# Designing a minibinder against a CHC2-type zinc finger protein

The target is the zinc finger CHC2-type domain-containing protein from Alphaproteobacteria bacterium BRH_c36.

Target sequence: MVRAMKRTTTMTVLDNIKASVPIDIALAHYGITLKVSGNRLTGVCPIHHGSNKRAFVVSADRRAWYCFGDCRRGGSVLDLVMTLENCSLSEAGDRLADRYGVKP

Starting binder: SKKMKKLIKEMDKAYKKAAKSKNPKKKRKYAEEFQEALDEFMEIYYELMELAKKNGGGKLSKEELKEVEENYEEQFDIMLAMAGILFGQFQ

In silico complex, binder last:
């Protein structure tokens, strides 16, 4: 019972983080600003910092990103923080929750 | 347009195969197939958007450019979401 309730709460918190923290807002923490391209955002990849200014793409709903350059990586805001801060999923969740006031 | 539709089908098929596979090597193989089709789709998509920005779009009419924009923007977002799932450390 307790273990199942904790797991449900954890999944709810991670889901709330993905729903509540748009990727462009998370990138602002690192001083990174993307350009608007249609209904999407594009820019230089913040992971590999290549020369292609269209390599990093954020979806229209700001919930998904992908790098078409050297990274060839993508994910949610959780994956972004895990990669940029070199931390676990749990740590990324905790940091985003504290940083943006997302409640458990 | 016909080539883009083919690539969309290839991506969808590769995504489904990757999602169903229990073997890590096969999942990686299908994810790579998805990525190759996505890369090719992206080349064509950005070329079309570049032509649209240059006014007239070469051999495409205004209506054809509008249809490409409308029909493929939602599809592009779906494919970005799929890429996020396939290439994220999803838990």
């Amino acid at each position: 019972m307790v273990r199942a309730m904790k797991r449900t709460t954890t999944m709810t918190v991670l889901d709330n983080i993905k729903a509540s923290v748009p990727i462009d807002i998370a990138l602002a923490h690192y001083g990174i600003t993307l350009k608007v391209s249609g209904n999407r955002l594009t820019g230089v990849c913040p992971i590999h910092h290549g020369s292609n200014k269209r390599a990093f793409v954020v979806s229209a709903d700001r919930r998904a990103w992908y790098c078409f350059g050297d990274c060839r990586r993508g994910g949610s805001v959780l994956d972004l923080v895990m990669t940029l801060e070199n931390c676990s999923l749990s740590e990324a969740g905790d940091r985003l929750a504290d940083r943006y006031g997302v409640k458990p | 347009s016909k080539k883009m539709k083919k690539l969309i089908k290839e991506m969808d098929k590769a995504y489904k195969k990757a999602a169903k596979s229990k073997n890590p090597k096969k999942k990686r193989k299908y994810a790579e197939e998805f990525q190759e089709a996505l890369d090719e789709f992206m080349e064509i998509y950005y070329e079309l958007m570049e032509l649209a920005k240059k006014n007239g779009g070469g051999k495409l009419s205004k209506e054809e450019l509008k249809e490409v924009e409308e029909n493929y923007e939602e599809q592009f977002d779906i494919m970005l979401a799929m890429a996020g799932i396939l290439f994220g450390q999803f838990q």

All structures and binding changes described here are computed predictions, untested by experiment.

1. What do the binder substitutions K53R, A81M and F90Y do together? K53 in helix 2 has no lasting contact, A81 in helix 3 grazes target A64, and loop residue F90 brushes target K18 and D79. Predicted affinity falls, so the starting design remains the current lead. The variant cannot be placed reliably on the target, and no single substitution can be blamed.

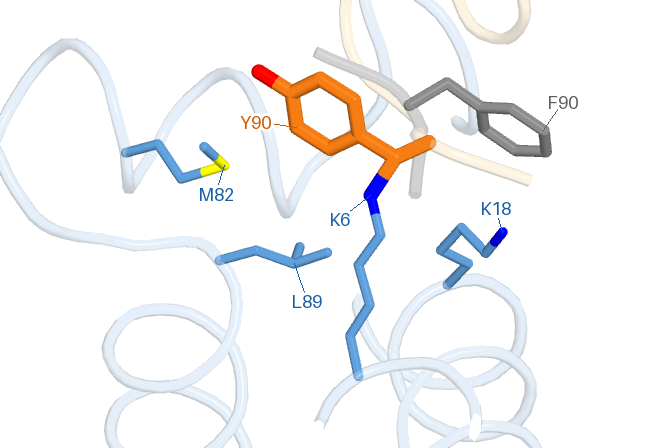
F90Y, with the old side chain in gray, the new one in orange, and target K6, K18, M82 and L89 in blue. In every panel, a dashed line is a polar contact in that particular model; the text goes by what most predictions agree on, which may be fewer bonds.

2. How does F87Y fare in helix 3, where the phenylalanine rests against target Y66 and R73? This variant is predicted to bind more weakly, and its position on the target is uncertain. Tyrosine adds only a hydroxyl, which may be hard to fit or to satisfy with a hydrogen bond here.

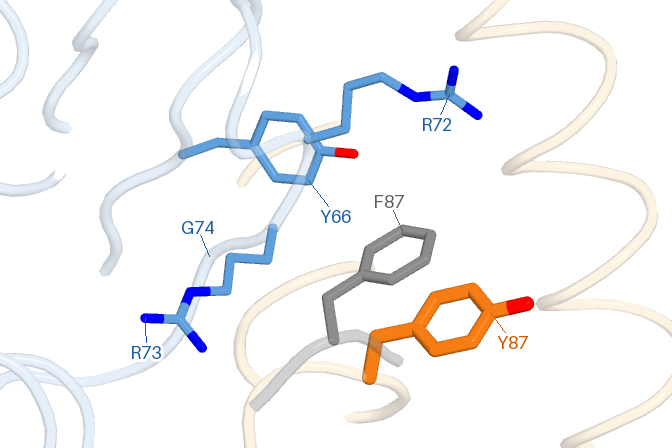
F87Y with target Y66, R72, R73 and G74.

3. What follows from combining Q35M, L38V and E73D? In helix 2, Q35 hydrogen-bonds to target Y66 and touches R72, while L38 meets target Y66 and F68. E73 in helix 3 grazes target N39 and R40. Computed binding goes down, with no dependable model of the complex. Losing an amide or shortening either of the other side chains could be responsible.

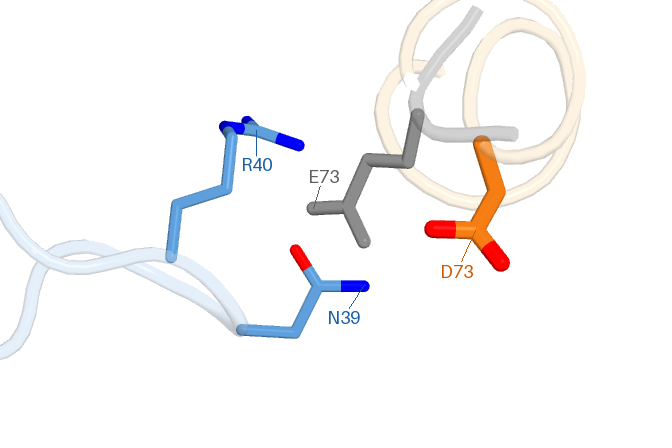
E73D beside target N39 and R40, with the variant overlaid on the earlier design's pose.

4. Does E73L matter, given how lightly this glutamate touches target N39 and R40? The substitution is expected to reduce affinity, and no clear binding arrangement emerges. A negative charge near target R40 may help even without close contact.

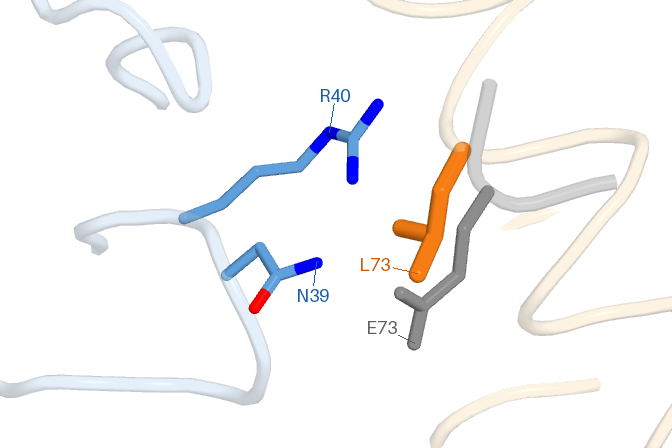
E73L with target N39 and R40.

5. What happens with E50D, which shortens a helix 2 glutamate that has no regular partner on the target? Predicted affinity rises, and this variant becomes the current lead. D50 forms a salt bridge with target R54, suggesting that the shorter side chain positions the same charge better. Elsewhere, binder Q35 gains a hydrogen bond to the backbone of target R72, and packing around target Y66 and F68 rearranges.

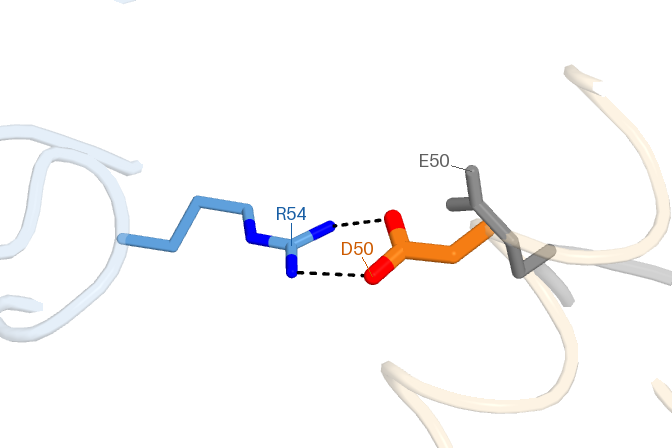
E50D with target R54.

6. How does E73L behave in the new lead, where E73 makes a salt bridge and a backbone hydrogen bond to target R40? Computed binding goes down sharply, and the complex cannot be modelled with confidence. Leucine cannot pair with arginine's charge, and having a salt bridge to lose may explain why the penalty is larger this time.

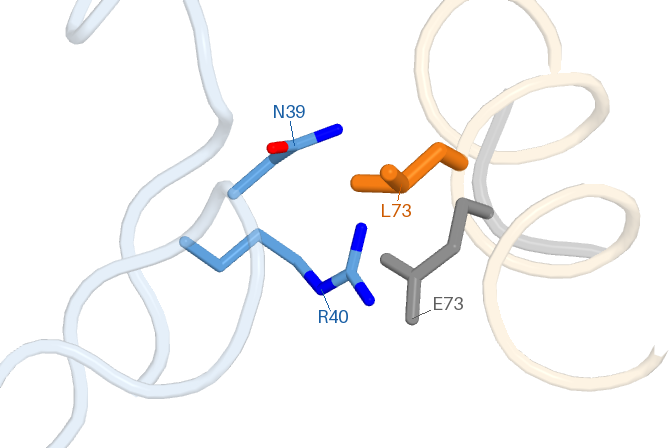
E73L near target N39 and R40, with the variant superimposed on the earlier design's pose.

7. What is the effect of Q35L? The glutamine lies against target Y66 and R72, hydrogen-bonding to the former and to the backbone of the latter. The variant is predicted to bind far more weakly and has no reliable placement. Leucine offers similar bulk without polar groups, so those hydrogen bonds probably matter.

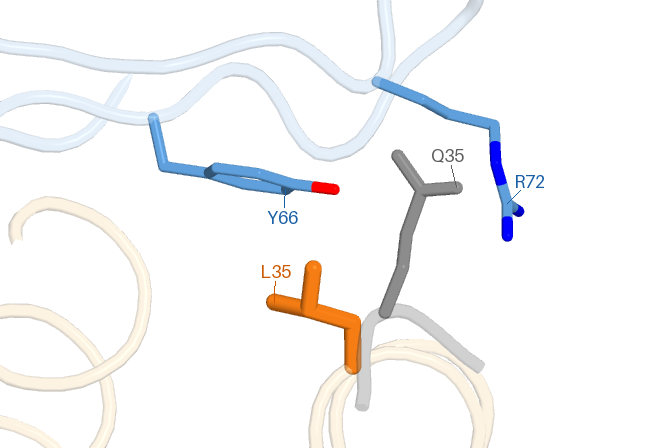
Q35L with target Y66 and R72.

8. What does M49E do at a helix 2 position with no persistent target contact? Computed binding goes up, and M49E joins E50D in the current lead. E49 hydrogen-bonds to target S37 and forms salt bridges with target R40 and R54, while binder Y46 gains a hydrogen bond to the R54 backbone. An acid appears to suit this basic patch, which methionine leaves unused.

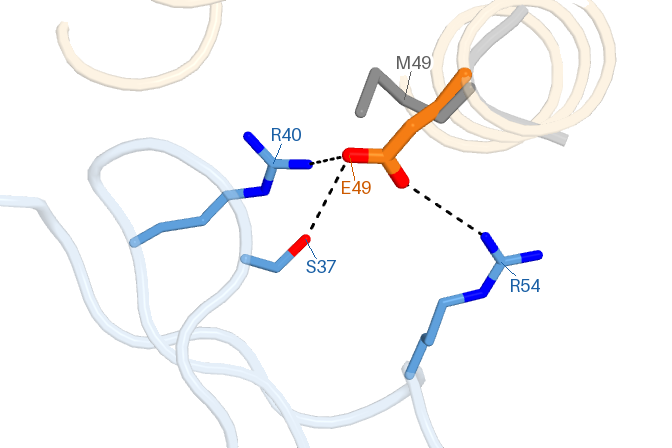
M49E with target S37, R40 and R54.

9. How does D39H in helix 2 compare? The aspartate forms a salt bridge with target R72, hydrogen-bonds to Y66 and touches F68. Predicted affinity is essentially unchanged, and the current lead keeps D39. H39 lies against all three target residues and hydrogen-bonds to Y66 and R72, which may offset the lost salt bridge.

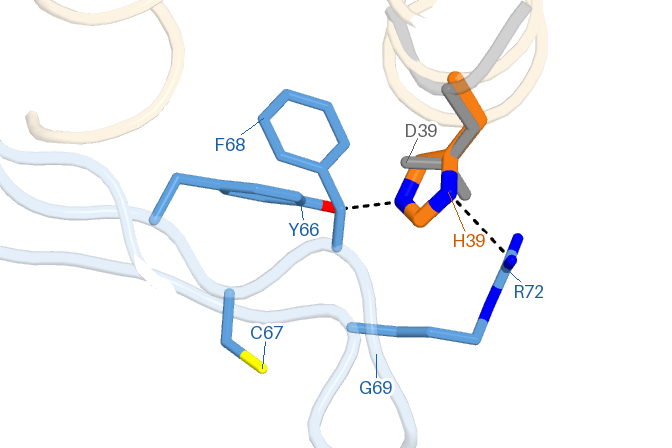
D39H with target Y66, F68 and R72 among the surrounding residues.

10. What comes of making Q35W, D50H and E73D at once? Q35 contacts target Y66 and R72, D50 pairs with target R54, and E73 engages target G38, N39 and R40. Predicted affinity falls steeply, leaving no trustworthy structure to inspect. Added bulk, a lost charge and a shorter reach are all plausible causes that this variant cannot separate.

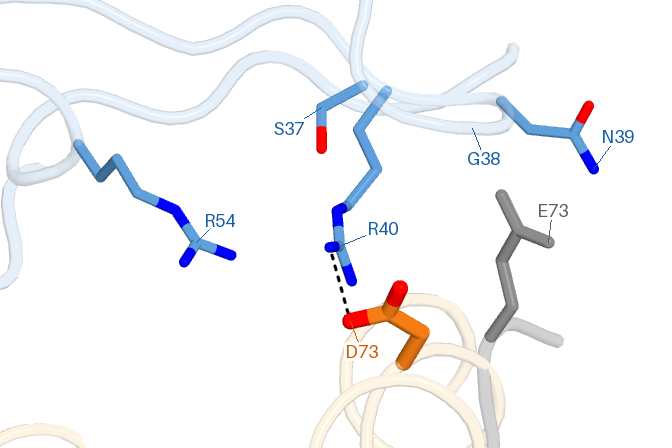
E73D with target S37, G38, N39, R40 and R54.

11. What about Y45W, E73K and D77E? Y45 in helix 2 hydrogen-bonds to target R40, E73 forms a salt bridge with it, and D77 in helix 3 bonds to the backbone of target A60. The combination is expected to reduce affinity. W45 touches R40 without the hydrogen bond, and K73 only brushes target N39. E77 gains a salt bridge with R40, but binder E49 loses its own. Reversing a charge beside arginine is one possible cause, though it is not isolated.

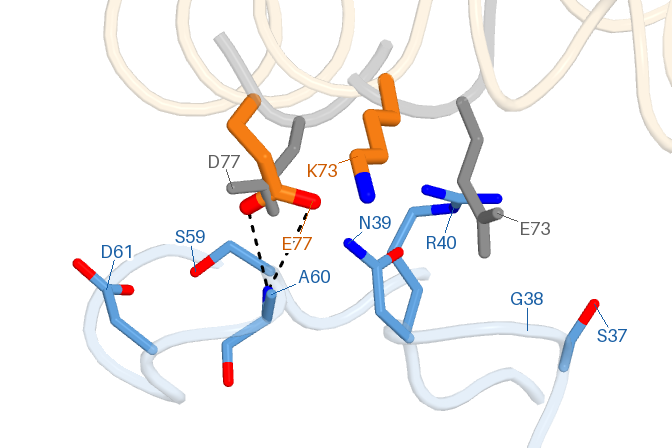
D77E and E73K with target S37 to R40 and S59 to D61.

12. What does E73D do alone? The glutamate lies along target G38 and N39, bonds to the N39 backbone and pairs with R40. Computed binding goes down. D73 still bonds to target N39 and R40, but the packing along G38 and N39 is gone, as is the salt bridge from binder E49 to R40. Length seems to count here as well as charge.

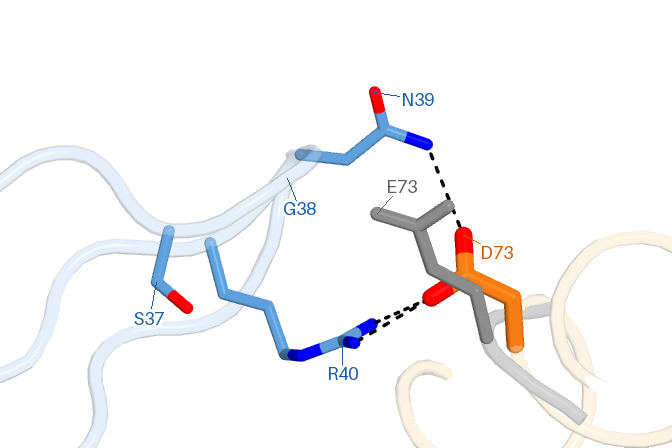
E73D with target S37, G38, N39 and R40.

13. How does the binder respond to Q35K, L38R and F76L? Q35 contacts target Y66 and R72, L38 touches target Y66, and F76 in helix 3 leans on target R40. It is predicted to bind much more weakly and sits differently on the target. K35 has no stable partner, R38 only skims target Y66 and F68, and L76 meets target R40 and F68. New positive charges near target R72 may be unfavorable, although F76L could also contribute.

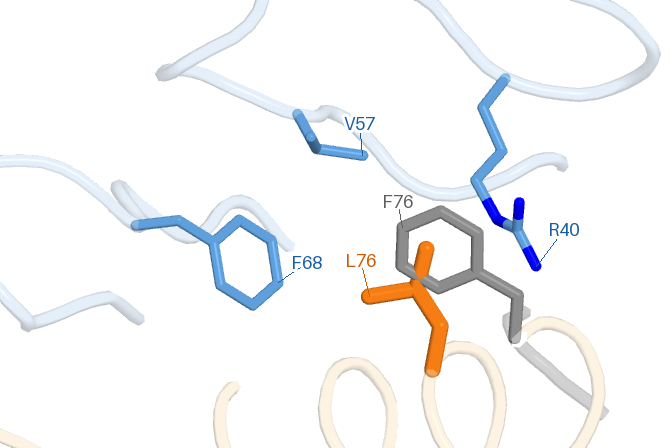
F76L with target R40, V57 and F68.

14. What changes with Y46H in helix 2? The tyrosine rests against target R54 and F68 and hydrogen-bonds to the R54 backbone. Predicted affinity falls a long way. H46 still touches both, but now bonds to R54 through its own backbone. Binder Q35 and D39 lose hydrogen bonds, while others appear elsewhere. Tyrosine's reach may matter, though these mixed changes do not readily explain so large a drop.

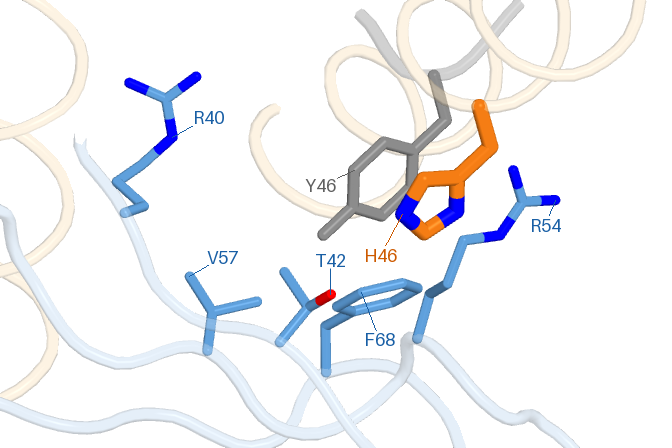
Y46H with target R40, T42, R54, V57 and F68.

15. What results when D39H is combined with A81K and G84A? D39 engages target Y66, F68 and R72. In helix 3, A81 and G84 just reach target A64, and G84 also skims target G75. This variant is predicted to bind more tightly, and all three substitutions enter the current lead. H39 keeps the aspartate's partners, K81 touches target S59 and forms a salt bridge with D61, and A84 nestles against target A64 and G75. Since D39H alone is neutral, the gain probably involves one or both helix 3 substitutions.

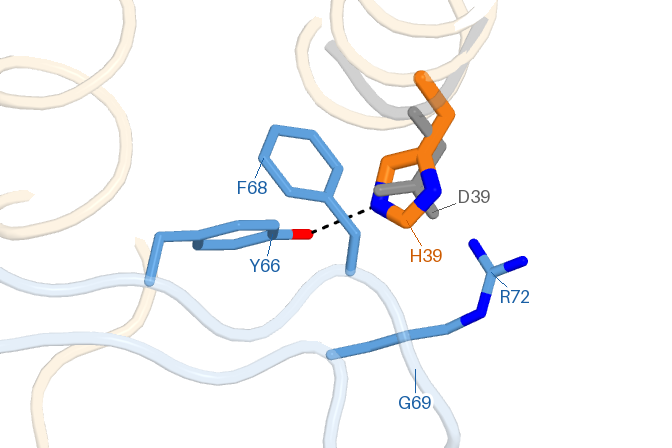
D39H with target Y66, F68, G69 and R72.

16. How does L38F affect a position where leucine contacts both target Y66 and F68? It is expected to reduce affinity. F38 keeps only Y66, the binder shifts, and binder E49 and E73 lose contacts with target G38 to R40. The larger ring may nudge the helices out of alignment.

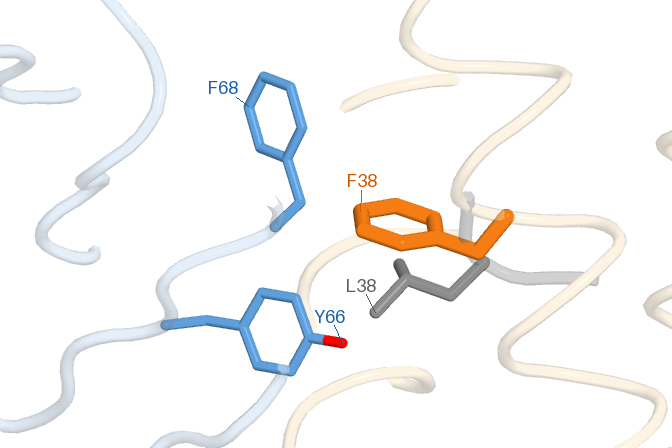
L38F with target Y66 and F68.

17. What does M42H do in helix 2, where methionine lies against target F68? Computed binding goes down. The binder adopts a different arrangement, with H42 hydrogen-bonding to target S51 and N52. A flexible, nonpolar side chain probably suits the F68 surface better than a polar ring does.

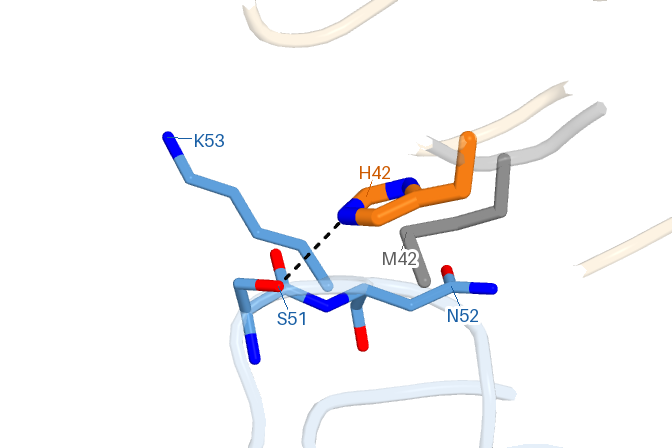
M42H with target S51, N52 and K53, with the old binder overlaid on the new pose.

The best design overall is variant 15, which carries D39H, M49E, E50D, A81K and G84A. It is predicted to bind far more tightly than the starting design, with a confidently modelled interface.

Final binder: SKKMKKLIKEMDKAYKKAAKSKNPKKKRKYAEEFQEALHEFMEIYYELEDLAKKNGGGKLSKEELKEVEENYEEQFDIMLKMAAILFGQFQ

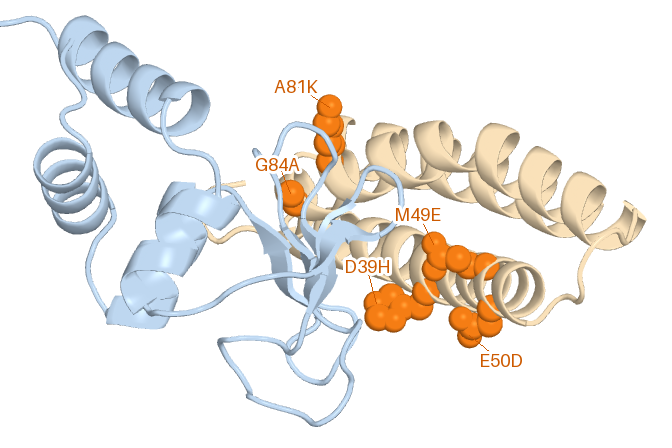
The final complex, with the target in pale blue, the binder in pale orange and the substituted side chains as orange spheres.

The predictions favor a binder that meets the target's basic patch, R40 and R54, with acids of the right length: glutamate at binder positions 49 and 73, and aspartate at 50. Tyrosine at 46 also lies against target R54 and is strongly preferred to histidine.

Around target Y66 and F68, the favored design presents nonpolar side chains: binder L38, M42, F76, L80, A83 and F87. Beside them, position 35 favors a hydrogen-bonding glutamine, while 39 accepts aspartate or histidine. Lysine at 81 facing target D61 and alanine at 84 facing target A64 and G75 are supported only as part of a combined change.

The predictions argue against putting leucine in place of binder Q35 or E73, shortening E73, enlarging L38 to phenylalanine, and adding polarity through M42H or F87Y.